Binder Design Against a DUF1488 Family Protein: Worked Problems

The target is a DUF1488 family protein from Allopusillimonas soli.

Target sequence: MGEFAKKTEAKFEDDCIRFSWDNADGRRDYEISGAALRQVFGARDNTGSELLEAFERGREQITRAVALSLNAPTDGVTELGTGDFGQEENSNGMAPP

Starting binder sequence: SLERRINLISSYEGLQRRAARKEAAFKKTHARLMSELRAAARAGDREEYEKVANRLALLIRIQGKTMADIYGTMAEILRELQ

Here is the predicted structure of the unmutated complex.
């Protein structure tokens, strides 16, 4: 659908989804790796449409990852990869062994 | 299929570009933070020194994770292209 992608101005580029977020201290740019979108959020291949669909599916975890991210001291883009989407406590008991 | 292989090659090339951007940004930021660290040391500014040292450590950890993700994906694509 693309509601989350529209809100965050998400774009596919170079095997990642780049997006923007209005934080309390200002607007910042992020990117989430294609690897994370495939491994965590179920993208089936490396196409932009599959990555954007996975981005939509992951909206809740991505929102939390943004809130928990440390400001990268680089020139303006915070990287989110596979390790940045740790499992929350969940009621269905699907934590890995 | 030929279409899948072309898409994989395109993804590999995108990862090469992304790697180049991340390395360039790292090099520039690392140099700046090292300069700030030396300046804080020369000034005897303990608070600034510790702040910059912590940012430098964070930069290195994030860069390591980012590059491992990129290079790992490139290797995975090559295995799929065989």
């Amino acid at each position: 659908m693309g509601e989350f992608a529209k809100k965050t101005e998400a774009k596919f580029e170079d095997d990642c989804i780049r997006f923007s977020w209005d934080n309390a201290d200002g607007r910042r740019d992020y990117e989430i790796s294609g690897a994370a979108l495939r491994q965590v959020f179920g993208a089936r291949d490396n196409t932009g449409s599959e990555l954007l669909e996975a981005f939509e599916r992951g909206r809740e975890q991505i929102t939390r990852a943004v809130a928990l991210s440390l400001n990268a001291p680089t020139d303006g883009v915070t990287e989110l990869g596979t390790g940045d989407f740790g499992q929350e406590e969940n009621s269905n008991g699907m934590a890995p062994p | 299929s030929l279409e899948r292989r072309i898409n994989l090659i395109s993804s590999y090339e995108g990862l090469q570009r992304r790697a180049a951007r991340k390395e360039a940004a790292f090099k520039k930021t690392h140099a700046r933070l090292m300069s700030e660290l030396r300046a804080a040391a020369r000034a005897g500014d303990r608070e600034e020194y510790e702040k910059v040292a912590n940012r430098l450590a964070l930069l290195i950890r994030i860069q390591g994770k980012t590059m491992a993700d990129i290079y790992g994906t490139m290797a995975e694509i090559l295995r799929e292209l065989q």

The structures here, and the direction of every change in binding, come from computation and have not been confirmed by measurement.

1. Problem: The starting binder is the first template. In its helix 1, Leu8 lies near the target's Asn46 with little contact; in helix 2, Leu59 packs on the target's Pro73. What does L8N + L59W do? Solution: The modelled interface deteriorates, and the template stays. Asn8 gains a hydrogen bond to Asn46, and Trp59 spreads over Pro73, Thr74 and Asp75. Elsewhere, though, the binder's Lys22 loses its salt bridge with Glu31, and Leu58 loses its packing on Leu70. The new contacts probably don't repay those losses; the two swaps can't be judged separately.

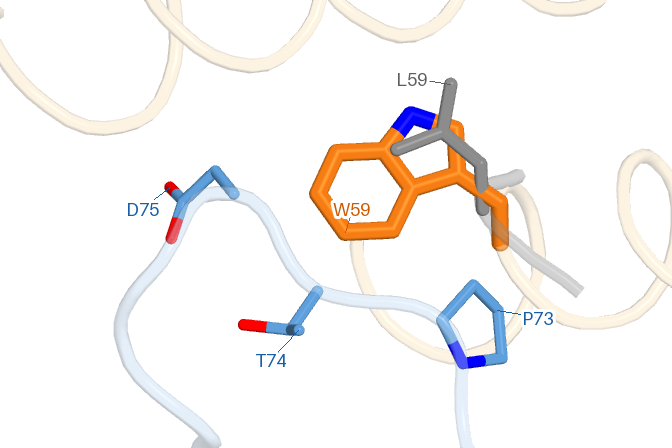
Close-up of L59W near the target's Pro73, Thr74 and Asp75, with the old side chain gray, the new one orange and the target blue. In every panel, a dashed line is a polar contact in that particular model; the text follows the consensus of the predictions, so the two can differ.

2. Problem: Lys22, in helix 1, forms salt bridges with the target's Glu31 and Glu79. Thr66, in helix 2, packs on Glu79. What follows from L8F + K22M + T66L? Solution: The combination is predicted to be very harmful, and the template is kept. No reliable placement of the binder emerges, so there are no new contacts to read. Met22 carries no charge to answer the two glutamates, which likely hurts, but the shares of Phe8 and Leu66 are unknown.

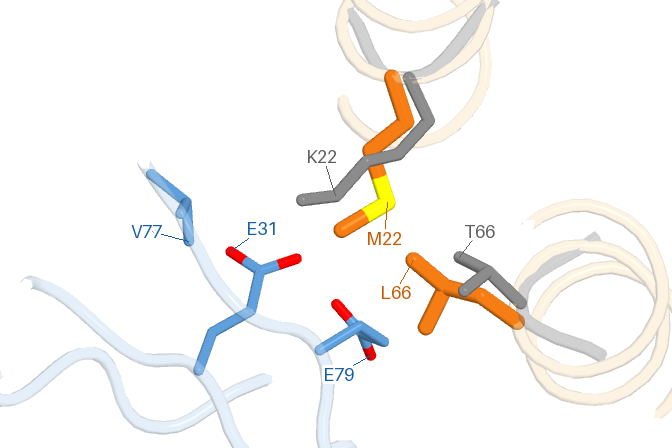
Close-up of K22M and T66L, laid onto the template's pose, near the target's Glu31, Val77 and Glu79.

3. Problem: Asp69, in helix 2, hydrogen-bonds to the target's Ser33. Does the longer acid in D69E help? Solution: The modelled interface improves, and D69E enters the template. Glu69 keeps the bond to Ser33, adds hydrogen bonds to both the side chain and the backbone of Thr82, and packs on Ala35 and Gly81. Arg55 loses its packing on Pro73 and Ile62 its packing on Ala72. The extra reach, with the charge unchanged, plausibly outweighs this.

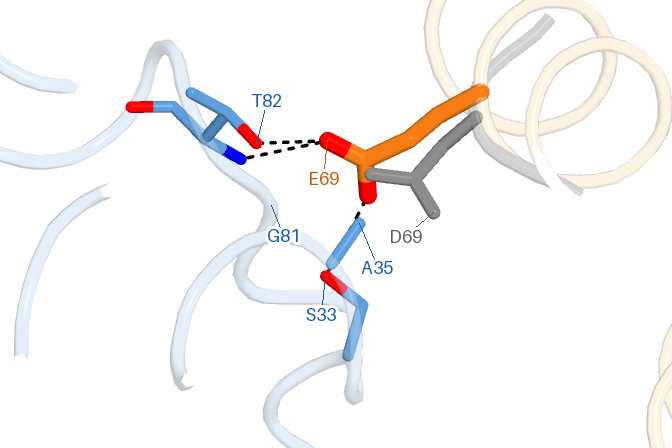
Close-up of D69E near the target's Ser33, Ala35, Gly81 and Thr82.

4. Problem: Two helix 1 residues sit against acids: the binder's Leu15 packs on the target's Asp15, and its Ala25 on Asp75. What does L15F + A25D do? Solution: The pair is computed to be strongly unfavorable, and neither swap is kept. The model finds no dependable pose. Asp25 would set a negative charge near the negative Asp75, a likely source of repulsion, though Phe15 may share the blame.

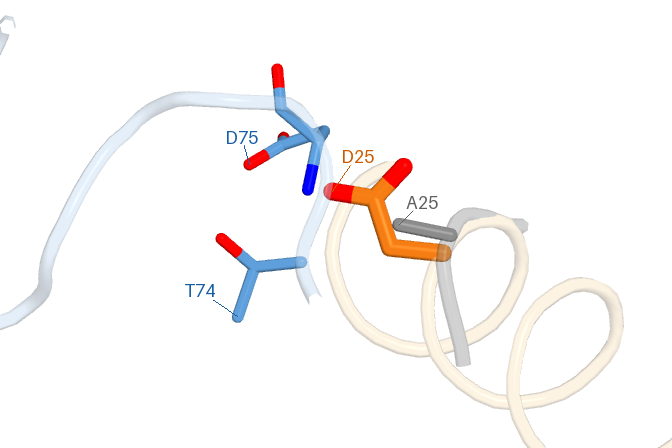
Close-up of A25D, laid onto the template's pose, near the target's Thr74 and Asp75.

5. Problem: Asn7, near the start of helix 1, uses its backbone to hydrogen-bond Asn46. Leu59 now only grazes Pro73, and Glu69 holds Ser33 and Thr82. How does N7S + L59D + E69Q fare? Solution: The modelled interface deteriorates sharply, so the template is unchanged. No clear binding arrangement survives. Gln69 is still polar but has lost the negative charge, while Asp59 brings a charge to a spot beside proline. Either could matter; the combination doesn't say which.

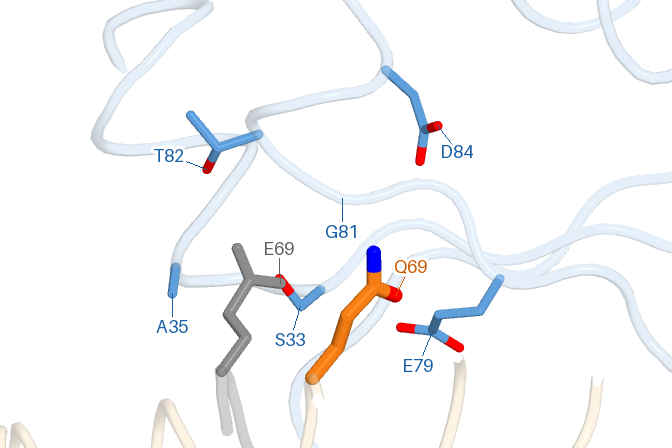
Close-up of E69Q near the target's Ser33, Ala35, Glu79, Gly81, Thr82 and Asp84.

6. Problem: Arg17, in helix 1, packs on the target's Asp14 and forms a salt bridge with it. Asn7 and Leu8 lie near Asn46. What comes of N7Y + L8Q + R17K? Solution: Together these are predicted to be very harmful, and the template holds. The computed placement is no longer trustworthy. Lys17 keeps the positive charge that suits Asp14, so the bulkier Tyr7 or polar Gln8 may be at fault, but the contacts don't settle it.

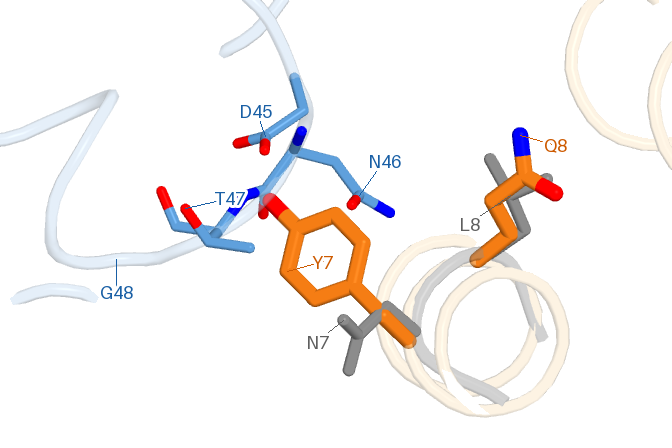
Close-up of N7Y and L8Q, laid onto the template's pose, near the target's Asp45, Asn46, Thr47 and Gly48.

7. Problem: Arg18, in helix 1, packs on the target's Asp14 and Cys16 and forms salt bridges with Glu31 and Glu79. What if its charge is reversed, R18E? Solution: This single swap is computed to be highly unfavorable; Arg18 remains. The model no longer settles on a pose. Glu18 would face acids where Arg18 paired with them, so repulsion replacing attraction is the likely reason.

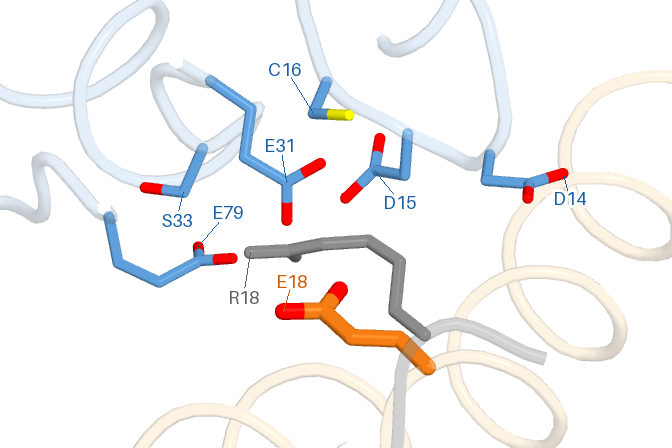
Close-up of R18E, laid onto the template's pose, near the target's Asp14, Asp15, Cys16, Glu31, Ser33 and Glu79.

8. Problem: In helix 2, Arg61 has no lasting target contact, Glu69 holds Ser33 and Thr82, and Thr73 lightly touches Asp15, Ala35 and Arg38. What does R61H + E69I + T73I do? Solution: The modelled interface deteriorates badly, and the template stands. No credible pose is found. Ile69 cannot make the hydrogen bonds that Glu69 makes, which probably contributes, although the other two swaps are not ruled out.

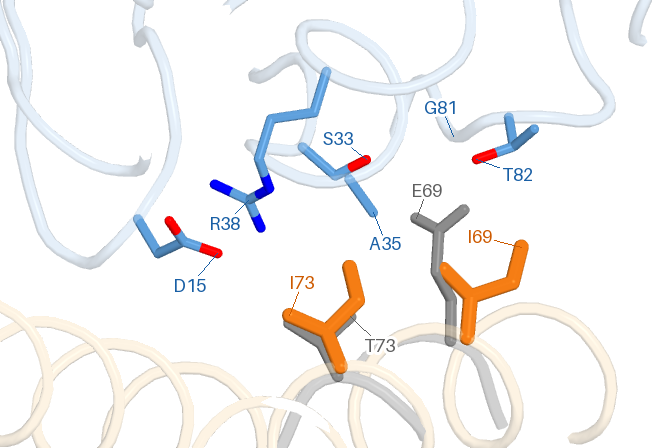
Close-up of E69I and T73I, laid onto the template's pose, near the target's Asp15, Ser33, Ala35, Arg38, Gly81 and Thr82.

9. Problem: Gly14, in helix 1, comes close to the target's Asp14 but makes little contact. Is G14R an easy way to gain a salt bridge? Solution: No; the swap alone is predicted to be very harmful, and Gly14 stays. The binding pose becomes uncertain. Opposite charge evidently isn't enough here. A long side chain in place of none may simply lack room, though no contacts are available to confirm it.

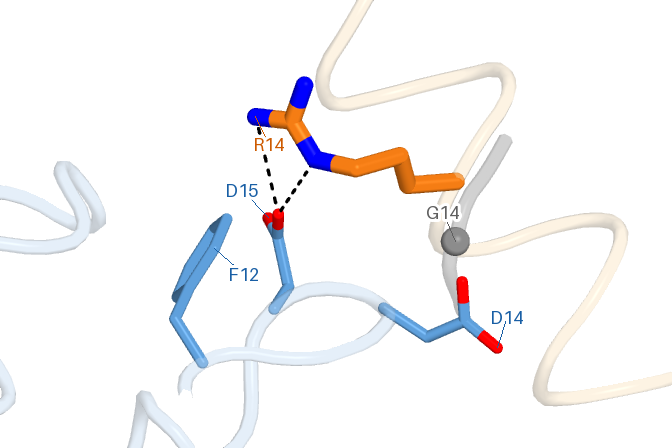
Close-up of G14R near the target's Phe12, Asp14 and Asp15.

10. Problem: What if the same glycine takes an aromatic ring while Leu59 is trimmed, G14Y + L59V? Solution: The pair is computed to be strongly unfavorable and is dropped. Again no firm pose results. Tyr14 is bulky, which fits the idea that space is short at position 14, but Val59 changes too, so this is support and not proof.

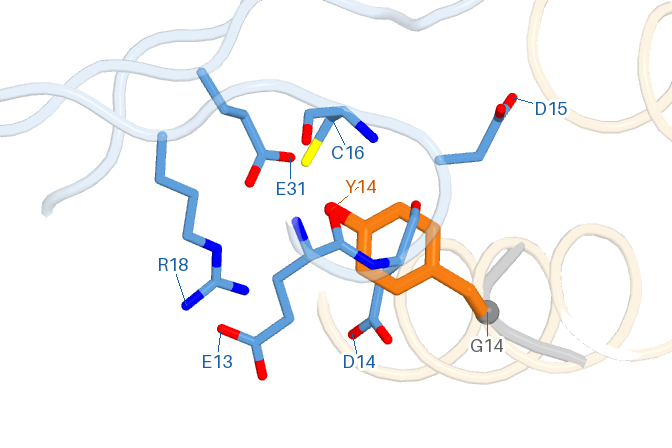
Close-up of G14Y, laid onto the template's pose, near the target's Glu13, Asp14, Asp15, Cys16, Arg18 and Glu31.

11. Problem: Lys65, in helix 2, forms a salt bridge with the target's Asp84, and Ile62 brushes Ala72. What does L8I + I62T + K65S do? Solution: The modelled interface deteriorates greatly, and the template is retained. Ser65 loses the salt bridge and touches nothing steadily; nor does Ile8. Thr62 only skims Asn71 and Glu79. Lys28 gains a salt bridge with Asp75, and Thr29 a hydrogen bond to that residue's backbone, yet these don't rescue the result. The lost charge pair at Asp84 is a likely factor among the three swaps.

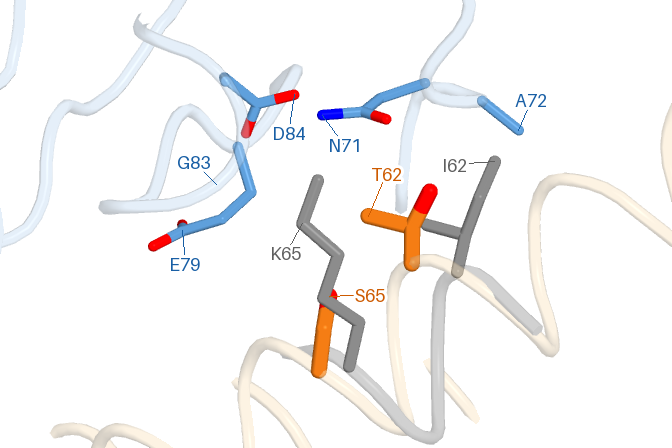
Close-up of K65S and I62T near the target's Asn71, Ala72, Glu79, Gly83 and Asp84.

12. Problem: How does N7S + L59P compare, with one swap at each end of the interface? Solution: It is predicted to be very harmful, and the template persists. Ser7 still hydrogen-bonds to Asn46, but Pro59 has no steady contact with the target. Arg18 moves its packing from Asp14 to Ser33. Proline tends to disrupt helices, so Pro59 is the likelier culprit, though it isn't tested alone.

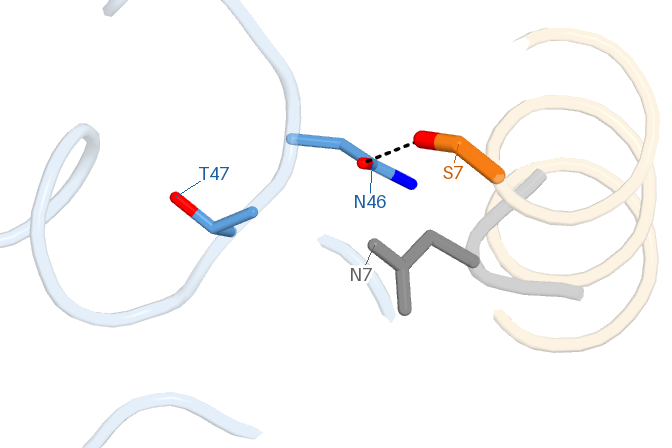
Close-up of N7S near the target's Asn46 and Thr47.

13. Problem: Arg21, in helix 1, forms a salt bridge with the target's Asp14 while sitting near the binder's own Arg18. Lys28 has no steady contact. What does R21K + K28R + L59F do? Solution: The modelled interface improves, and all three swaps join the template. Phe59 packs on Pro73, Thr74 and Asp75, and Ile62 gains packing on Pro73. Lys21 keeps its salt bridge, and Arg28 still touches nothing steadily. Arg17 and Arg18 lose packing on Asp14. The aromatic contact with proline is a plausible source of the gain, but isn't isolated.

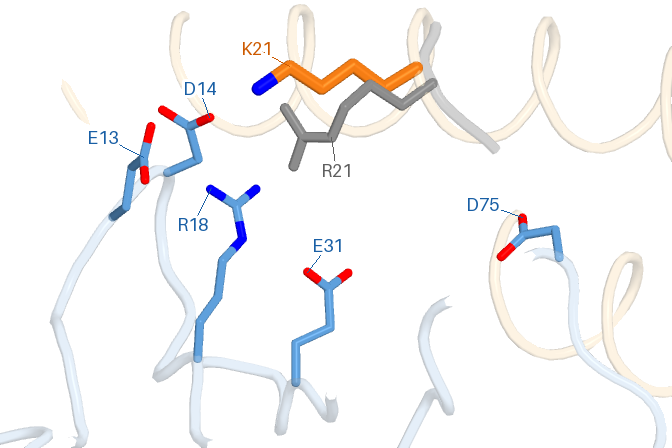
Close-up of R21K near the target's Glu13, Asp14, Arg18, Glu31 and Asp75.

14. Problem: In the new template, Lys22 forms salt bridges with Asp75 and Glu79 and packs on Glu79. Can a histidine serve, K22H? Solution: The swap is computed to be strongly unfavorable, and Lys22 remains. His22 hydrogen-bonds to Glu31 and packs on Glu31 and Val77, but both salt bridges go. The binder also shifts: Ser11, Leu15 and Ala25 lose their packing on Asn46, Asp15 and Asp75, while Arg32 gains a salt bridge with Asp75. Histidine is often uncharged, so it likely answers these acids less well.

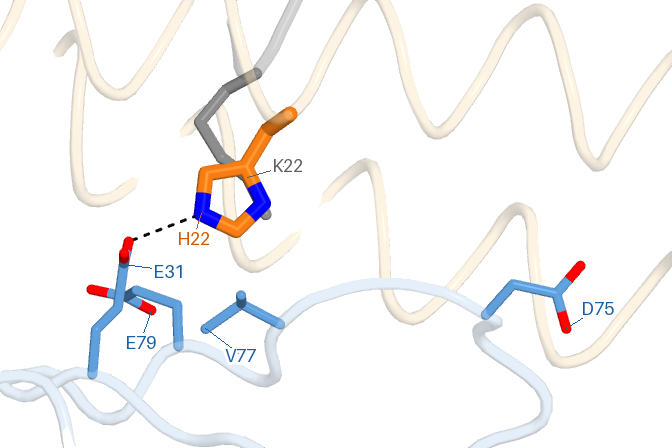
Close-up of K22H near the target's Glu31, Asp75, Val77 and Glu79.

15. Problem: Ala25 packs on Asp75, and Ile62 on Pro73. What does A25S + I62L do? Solution: The modelled interface improves, and both swaps enter the template. Ser25 keeps the packing and adds a hydrogen bond to Asp75; Leu62 packs on Pro73 as Ile62 did. A small polar group beside an acid is the clearest visible gain, though Leu62 may contribute.

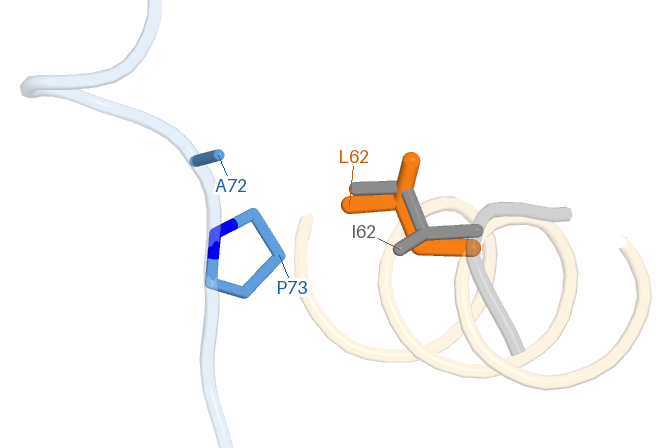
Close-up of I62L near the target's Ala72 and Pro73.

16. Problem: Lys21 now sits near Arg18 without a salt bridge of its own. Does K21R + K22H do better? Solution: The modelled interface deteriorates, and the template stays. Arg21 gains salt bridges with Asp14 and Glu31, and Arg18 hydrogen-bonds to the backbone of Asp14 and Asp15. But His22 keeps only a hydrogen bond to Glu31, Ser25 and Thr29 lose packing on Asp75, and Phe59 loses Thr74. Losing Lys22's charge pairs probably costs more than Arg21 brings.

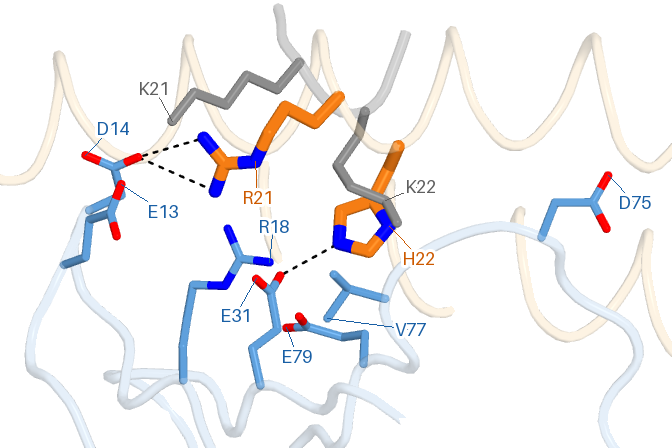
Close-up of K22H and K21R near the target's Glu13, Asp14, Arg18, Glu31, Asp75, Val77 and Glu79.

17. Problem: Suppose Lys65 also changes, K21R + K22H + K65R? Solution: This too is predicted to be harmful, and nothing is adopted. Arg65 keeps the salt bridge with Asp84 and packs on Gly83, while Arg28 gains one with Asp75. His22 hydrogen-bonds to Glu31 and Glu79 but again forms no salt bridge, and the packing of Ser25 and Thr29 on Asp75 is lost. Extra positive-charge contacts elsewhere don't seem to compensate.

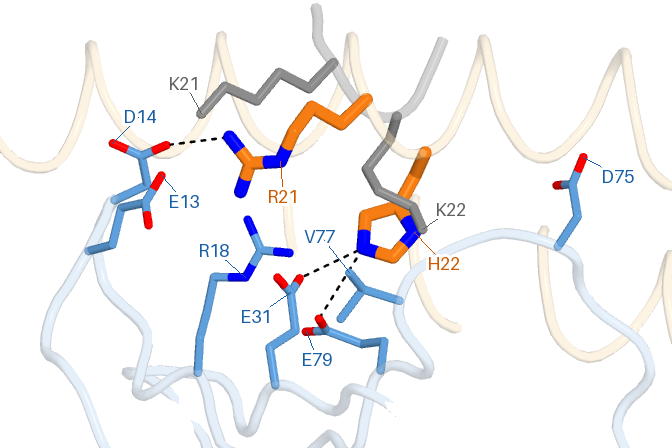
Close-up of K22H and K21R, in the variant with K65R, near the target's Glu13, Asp14, Arg18, Glu31, Asp75, Val77 and Glu79.

18. Problem: What does K21R do by itself? Solution: It is predicted to be harmless, with no real change either way, and the template keeps Lys21. Arg21 gains a salt bridge with Asp14 but remains close to the like-charged Arg18, which may offset the benefit. Since this swap is neutral alone, the loss in step 16 points to K22H.

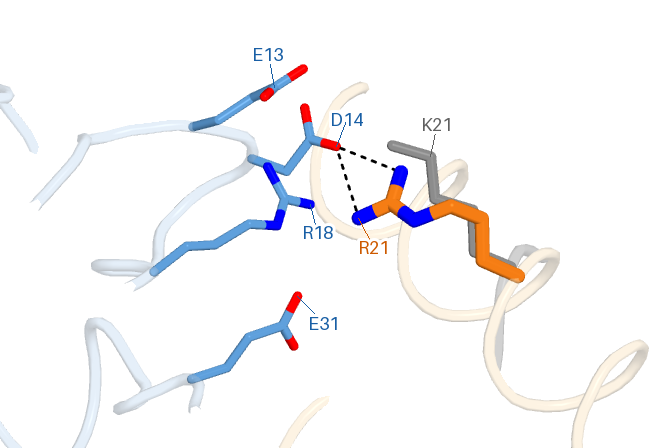
Close-up of K21R near the target's Glu13, Asp14, Arg18 and Glu31.

19. Problem: Arg55, in helix 2, packs on Pro73. What does K21R + K22H + R55Q do? Solution: The modelled interface deteriorates, and the template is unchanged. Gln55 only skims Ala72 and Pro73, and His22 once more trades its salt bridges for a hydrogen bond to Glu31. K21R + K22H is already unfavorable without R55Q, so the cost of Gln55 itself stays unclear.

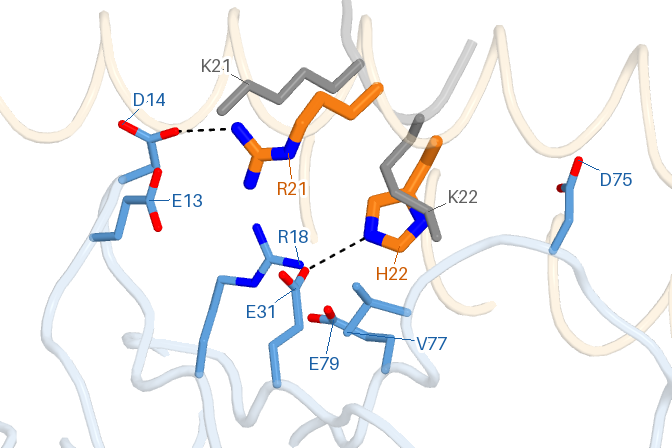
Close-up of K22H and K21R, in the variant with R55Q, near the target's Glu13, Asp14, Arg18, Glu31, Asp75, Val77 and Glu79.

The best design is therefore the template from step 15, carrying D69E, R21K, K28R, L59F, A25S and I62L. Its interface is predicted to be far better than the starting binder's.

Final binder sequence: SLERRINLISSYEGLQRRAAKKEASFKRTHARLMSELRAAARAGDREEYEKVANRLALFIRLQGKTMAEIYGTMAEILRELQ

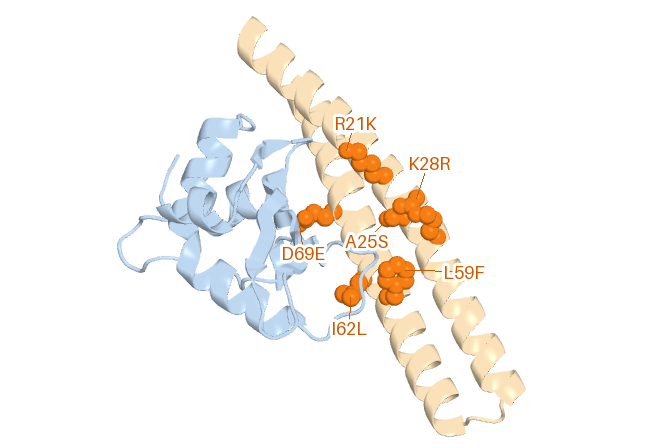
The whole final complex, with the target pale blue, the binder pale orange and the side chains that differ from the start shown as orange spheres.

What this target wants from a binder

The predictions favor positive charge in helix 1, facing the target's acids. Arg18 pairs with Glu31 and Glu79, and reversing its charge is very harmful by itself. Lys22 pairs with Asp75 and Glu79; histidine there is unfavorable alone. Position 21 accepts Lys or Arg about equally. Position 14 should stay glycine: arginine alone is predicted to be very harmful, and tyrosine fails in company.

In helix 2, position 69 favors glutamate, whose gain over aspartate is isolated; Gln and Ile appear only in losing combinations. Lys65 suits Asp84, though its value is inferred from mixed swaps.

Around Pro73, the predictions favor a nonpolar surface: Phe59 with Leu62. That lesson is tentative, since Phe59 arrives with other swaps and Trp59 appears in a losing pair. Asp and Pro at 59 also appear only in losing sets. Near Asp75, a small polar Ser25 looks suitable and an acid looks risky, again from combined swaps.

The main things to avoid are negative charge facing the target's acids, bulk at position 14, and giving up an established salt bridge for a lone hydrogen bond.